# A miniprotein binder for a leucine-rich repeat protein from Hexamita inflata

A tyrosine on a strand near the target's N-terminus marked this site, offering a backbone for pairing, a ring for packing and a hydroxyl for hydrogen bonding. The target was a Hexamita inflata protein of the leucine-rich repeat domain superfamily, possibly a single domain of it. Every structure and every gain, loss or tie described here was computed, not measured.

Target sequence: MKRKYQNKINLYYSRFGPFLEINNDPQVRALSFVVELGVTDLRFENCPNARKIPGTIKQLILYFSNLKTVKLAEGAVNLERLYMCSGNAIVNANGLRALQKLNHLDLEKNKLIDLSAIEYLKAKGCLKGLDTNNQSQPSQQEIDESRLW

Starting binder sequence: MPRERDEMTLTVYISRDAVDEVKDIAVRLANIILKEYDLTVSNLEPNVARLPVNGSFEIRLPNGATLRLTLERLSDDDDDVLVFRITVIYEED

Predicted complex (target, then binder):
Amino acid sequence: MKRKYQNKINLYYSRFGPFLEINNDPQVRALSFVVELGVTDLRFENCPNARKIPGTIKQLILYFSNLKTVKLAEGAVNLERLYMCSGNAIVNANGLRALQKLNHLDLEKNKLIDLSAIEYLKAKGCLKGLDTNNQSQPSQQEIDESRLW
Amino acid sequence: MPRERDEMTLTVYISRDAVDEVKDIAVRLANIILKEYDLTVSNLEPNVARLPVNGSFEIRLPNGATLRLTLERLSDDDDDVLVFRITVIYEED
């Protein structure tokens, strides 16, 4: 389907429940409105000022956001499905340890250097689907950014 | 003297058999903006209920500001999936 009607914030309302897409919006900071819309499925693309995905979200797609960590998603403790496989450069995935409902995780094409949080989730029997293929080596600047003071 | 103006625009893709939900979504969107300014208004739902497709209305708020809501249909009448744009504007004088 063509995207001719799309705006920065798009709600797809169907029998399967609402799905919200937020694209290229520097004005989006707090995401409490996502909770007010009753959404549990969120796609997020390049919203550099957004903070903290709400705990009500069960599926999160984070594309083209140049993320070095999973900090944006780490508070979404009810998350079942996380996809960050396009347009990110995740070095540090330590925040995933808290996501114990996570059953599908796609971190393909990132820059992971430490898989311990993922191994923790695997050991707990959470993960039913996992993709960490095609990791590249992070630069020192990317490593430094991933520690964020 | 600085004036506050906030705008929120939402594009809604909704099946024809669920189209009645569009006005409920519009009420929720307006309340999201009103909550940012710690406001509630009793005439929001009646105004939304009367809102024709491709229409708009304004409400004068208790703090003197204006809330404007617009509902546009972007899709053709005969589509199985309808597309609406809801725009809510809060603006101080």

In the starting model, the first strand of the 93-residue binder paired with the target's strand at I9, L11 and Y13. The binder's first helix lay across target L11 and Y13 and reached the helical residues F33, E36 and L37. Each variant was built on the running best and compared with it.

(1) With T11I+Y13L, the binder was predicted to hold the target far less firmly. No reliable pose emerged. Binder T11 had paired with target I9 and L11, while binder Y13 had packed against target Y5, N10 and Y12 and hydrogen-bonded to the Q6 backbone. Losing that ring and hydroxyl may have been costly, though T11I could also have contributed.

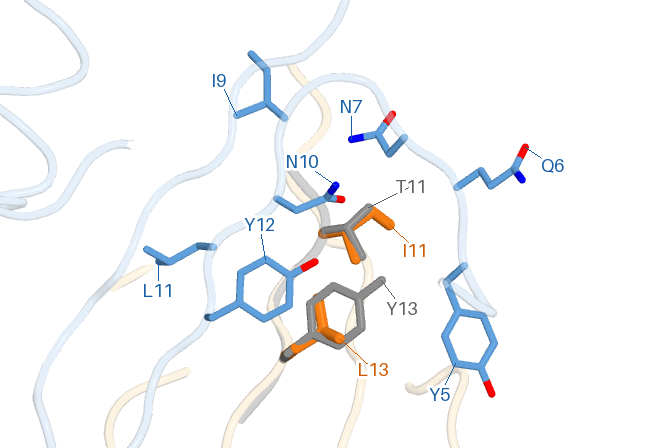
Binder mutations T11I and Y13L near target Y5, N10 and Y12, with old side chains in gray, new ones in orange and target residues in blue. Dashes in these pictures mark polar contacts in a single prediction; a bond that most other predictions lack is treated as absent in the text.

(2) Carrying M8L+S15D+E36D, the binder formed a far weaker predicted interaction than the running best. The complex could not be modelled with confidence. On the binder, M8 had rested on target F33, S15 had grazed target Y13, and helical E36 had lacked a steady partner. These sparse contacts did not explain the loss.

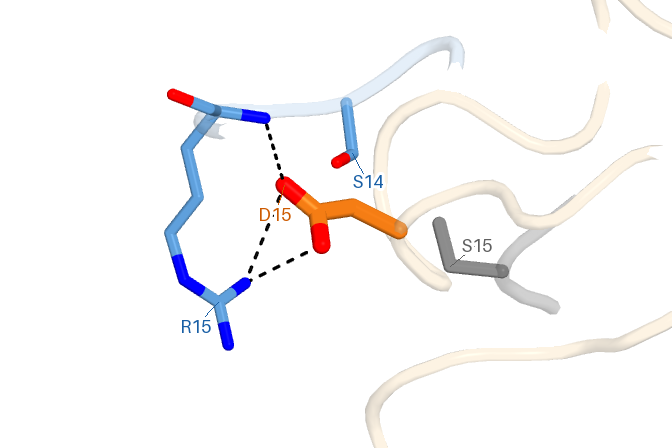
Binder mutation S15D beside target S14 and R15.

(3) The modelled grip of the E21F+I32Y+K35H variant neither tightened nor loosened appreciably. Along the binder's helix, F21 still packed on target Y13, Y32 traded target L37 for S32, and H35 gave up the salt bridge to target E36. Binder L10 gained contact with target L37, so gains and losses may have cancelled. The starting design was retained.

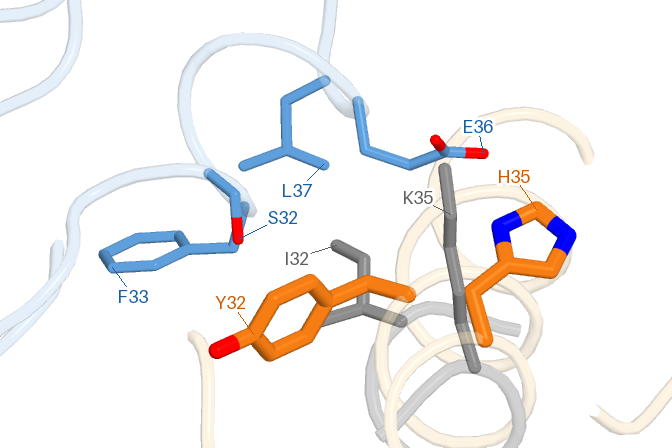
Binder mutations I32Y and K35H with target S32, F33, E36 and L37.

(4) With Y13F+R28W, the binder's predicted hold was far weaker. Its placement became uncertain. Phenylalanine kept the ring of binder Y13 but lacked its hydroxyl, and tryptophan added bulk where helical R28 had brushed target E36, L37 and G38. Either change could have been responsible.

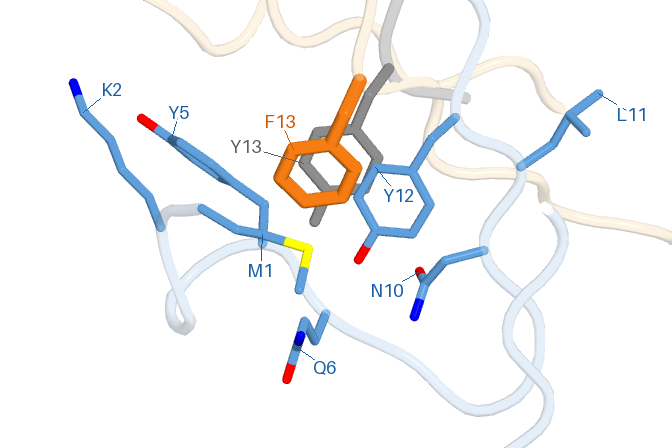
Binder mutation Y13F among target M1, Y5, Q6, N10 and Y12.

(5) Carrying L10I+A18L+L29M, the binder formed a far stronger predicted interaction and became the running best. In its loop, L18 packed on target Y13 and S14, where alanine had made no steady contact. Binder I10 kept target I9 and exchanged L11 for L37, which helical M29 just reached. Binder E21 gained a hydrogen bond to target Y13, while M8 left target F33. Fuller enclosure of the tyrosine plausibly helped, although no mutation was tested alone.

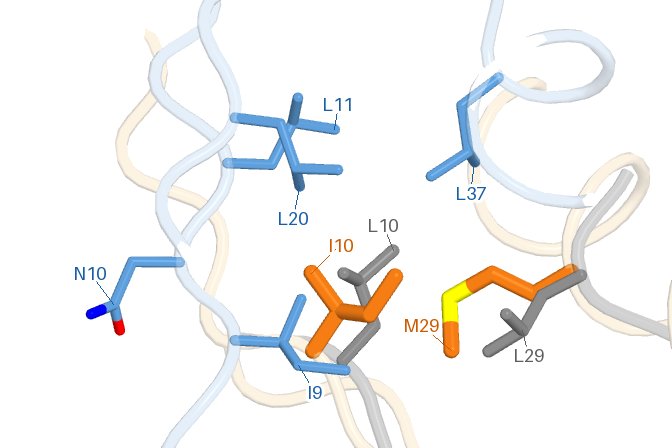
Binder mutations L10I and L29M near target I9, L11 and L37.

(6) The computed grip of the E7D+E21W variant loosened sharply. No dependable pose was found. Binder E7 had no steady contact, whereas E21 had both packed on and hydrogen-bonded to target Y13. Phenylalanine had been tolerated at position 21 in variant 3, but the larger tryptophan may have crowded a region now shared with binder L18.

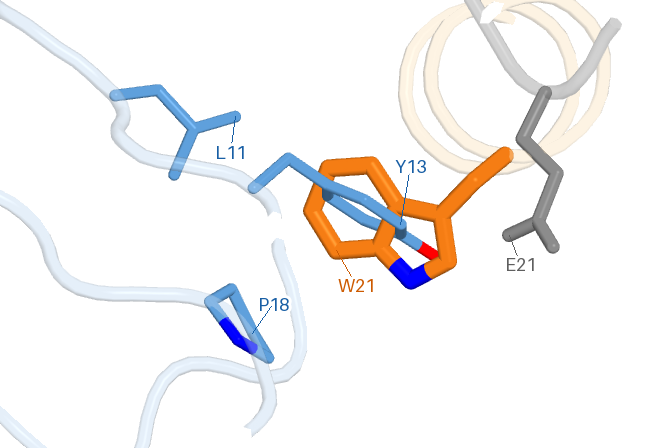
Binder mutation E21W, laid onto the earlier design's pose, with target L11, Y13 and P18.

(7) With S15D+I32A, the binder was predicted to hold the target more firmly, and both mutations were carried forward. Binder D15 kept the backbone pairing with target Y13 and added packing on S14. Binder A32 still met target F33 and E36, but neither it nor I10 packed on L37. Binder M8 regained target F33, and R28 and K35 packed on target E36, suggesting that a smaller residue let the helices settle together.

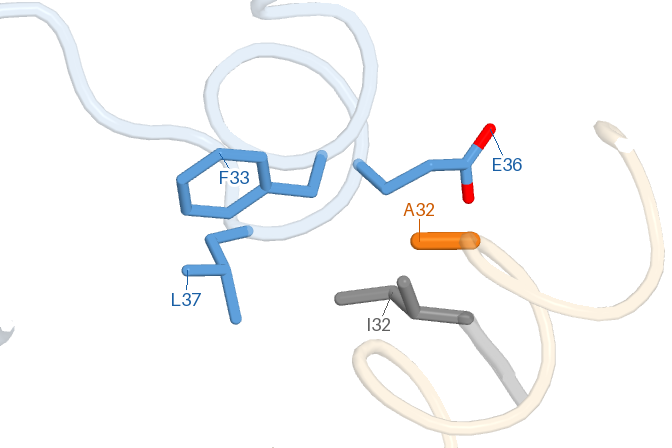
Binder mutation I32A facing target F33, E36 and L37.

(8) Carrying E36S+P46E+D93N, the binder formed a much weaker modelled interaction. Its position on the target was unresolved. Binder E36 had only skimmed target S32, and neither P46, in the second helix, nor the terminal D93 had a steady contact. The contacts offered little explanation, though this was the second large loss involving a shorter residue at binder position 36.

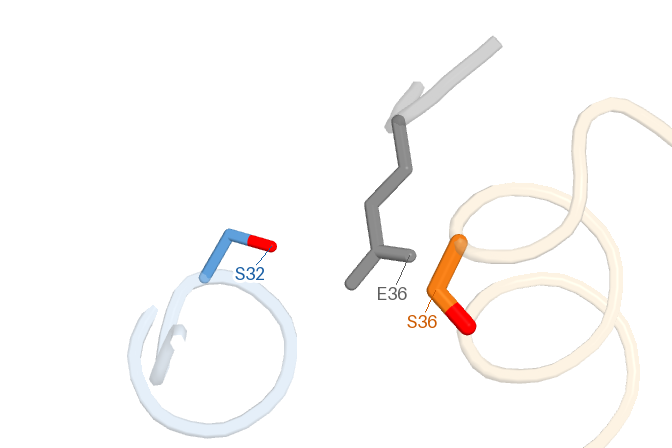
Binder mutation E36S beside target S32.

(9) The predicted grip of the E4I+M8L+A32G variant tightened, making it the running best. Binder I4 made no steady contact, L8 kept target F33, and G32 only brushed target S32, F33 and E36. Binder I10 regained target L11, while K35 lost its packing on target E36. Binder E36 now packed on target A30, hydrogen-bonded to S32 and formed a salt bridge with R51, perhaps because glycine allowed a closer approach. With M8L and S15D both accepted, E36D became the likeliest cause of the loss in variant 2.

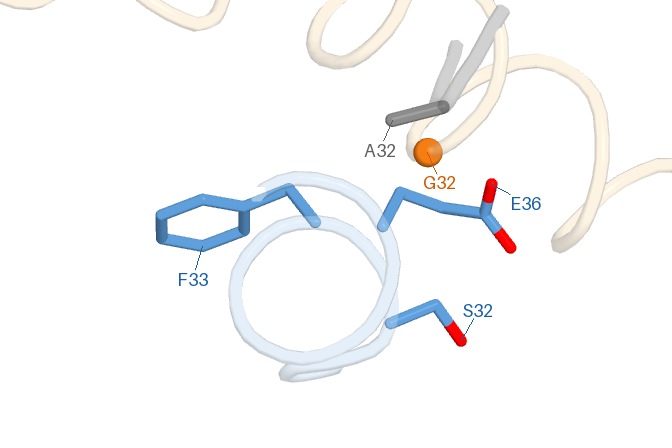
Binder mutation A32G opposite target S32, F33 and E36.

(10) With L8F+L18V, the binder held the target less firmly in the prediction. Binder F8 shifted from target F33 to Q27, and the shorter V18 kept target Y13 but lost S14. Binder M29 and K35 gained packing, but I10 left target F33, R28 lost a hydrogen bond to the target's E36 backbone, and the salt bridge to target R51 disappeared. Leucine apparently fitted better at one or both positions.

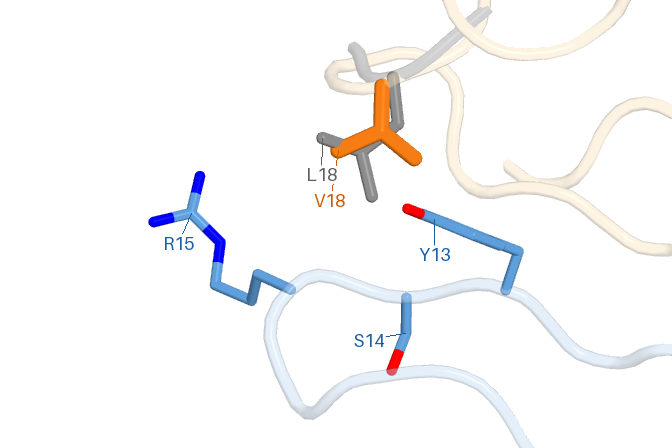
Binder mutation L18V near target Y13, S14 and R15.

(11) Carrying I14M+E36I+L74K, the binder formed a far weaker computed interaction than the running best. No convincing arrangement emerged. Binder I14 had packed on target Y13, and L74, in a loop, on target Y5. Isoleucine at binder position 36 could reproduce neither the hydrogen bond to target S32 nor the salt bridge to R51. All three mutations altered contact residues, so the blame could not be divided.

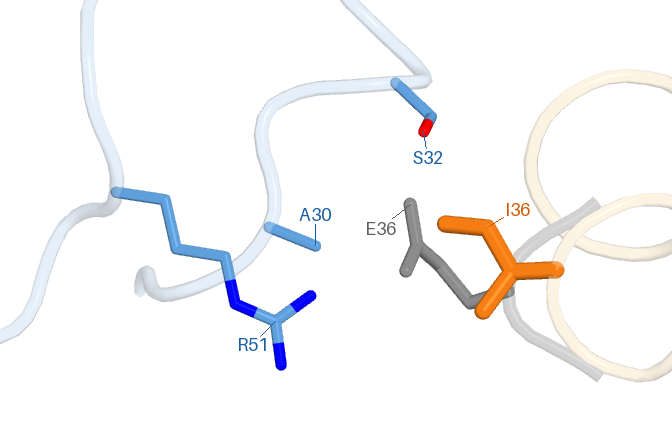
Binder mutation E36I, laid onto the earlier design's pose, with target A30, S32 and R51.

(12) The modelled grip of the D6E+E21A+V83I variant scarcely changed, and the running best stood. Binder position 6 stayed clear of the target, A21 packed on target Y13 without the hydrogen bond, and I83, on the fourth strand, lost target Y5. Both lost contacts therefore appeared dispensable.

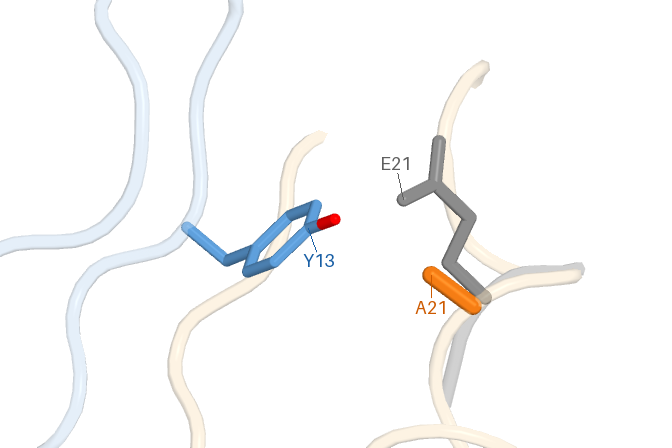
Binder mutation E21A against target Y13.

(13) With R28N+V83T, the binder was predicted to hold the target about as firmly, and neither mutation was kept. Like arginine, binder N28 hydrogen-bonded to the target's E36 backbone and packed on E36 and L37, suggesting that a hydrogen-bond donor sufficed without positive charge. Binder T83 lost target Y5, and I10 lost target L11, at no evident cost.

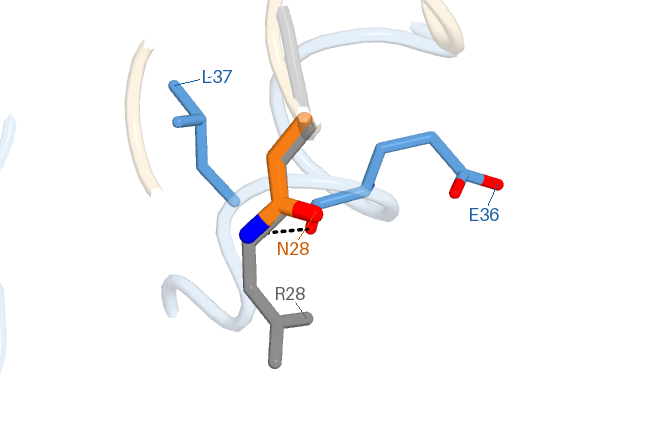
Binder mutation R28N beside target E36 and L37.

(14) Carrying R28V+K35H, the binder formed a much weaker predicted interaction. The model gave no trustworthy pose. Valine's side chain could not donate the hydrogen bond that binder R28 had made to the target's E36 backbone, and histidine was unlikely to preserve K35's salt bridge to that residue. K35H had been tolerated in variant 3, which pointed toward R28V, although the interface had since changed.

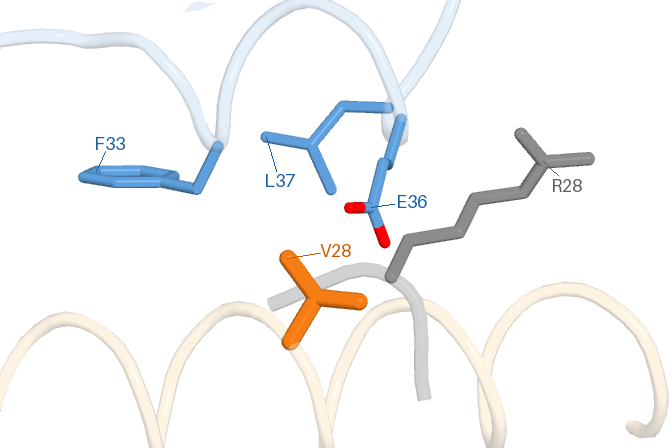
Binder mutation R28V near target F33, E36 and L37.

(15) The computed grip of the L8Q+I25F+V83I variant loosened. Binder Q8 still met target F33, helical F25 still met target L11 and Y13, and I83 again lost target Y5. However, binder I10 left target F33, binder E36 left target A30, and R28's hydrogen bond moved to the target's L37 backbone. Since V83I had been tolerated before, the polar glutamine or the bulky phenylalanine probably disturbed the fit.

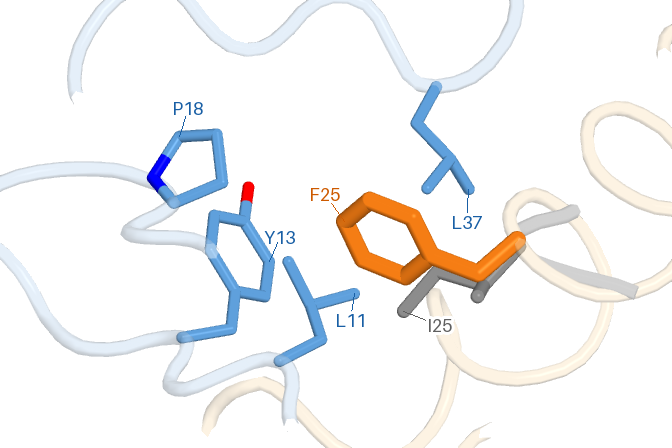
Binder mutation I25F with target L11, Y13, P18 and L37.

Variant 9 was the overall best, with a confidently modelled interface and far stronger predicted binding than the start. It differed from the start by E4I+M8L+L10I+S15D+A18L+L29M+I32G.

Final binder sequence: MPRIRDELTITVYIDRDLVDEVKDIAVRMANGILKEYDLTVSNLEPNVARLPVNGSFEIRLPNGATLRLTLERLSDDDDDVLVFRITVIYEED

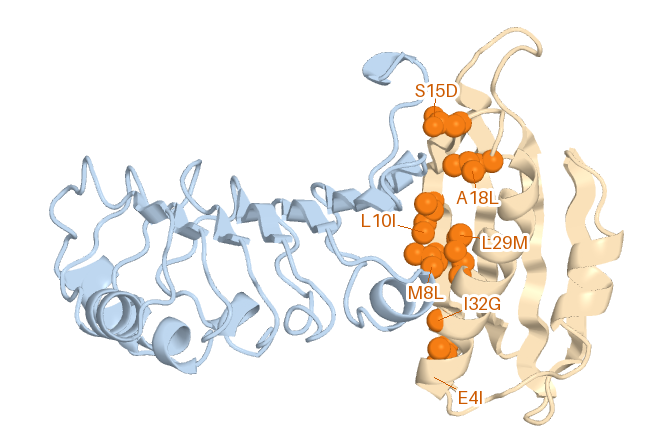
The final complex, with the target in pale blue, the binder in pale orange and side chains that differ from the start as orange spheres.

Although mutations were always tested in groups, the predictions favored a consistent design. Binder T11, Y13 and D15 paired with the target's strand, and binder Y13 and L74 packed on target Y5. Medium-sized aliphatic side chains suited the hydrophobic surface: binder L8 and I10 against target F33, and I14, L18 and I25 around target Y13. Against the target's helix, the models preferred a very small residue at binder position 32, a hydrogen-bond donor at 28 and glutamate at 36, reaching target S32 and R51. Binder K35 supplied a salt bridge to target E36, while positions 21 and 83 were more forgiving. The predictions argued against replacing binder Y13 or E36, against hydrophobic residues at 28, tryptophan at 21 or phenylalanine at 8 or 25, and against glutamine at 8 or shortening L18.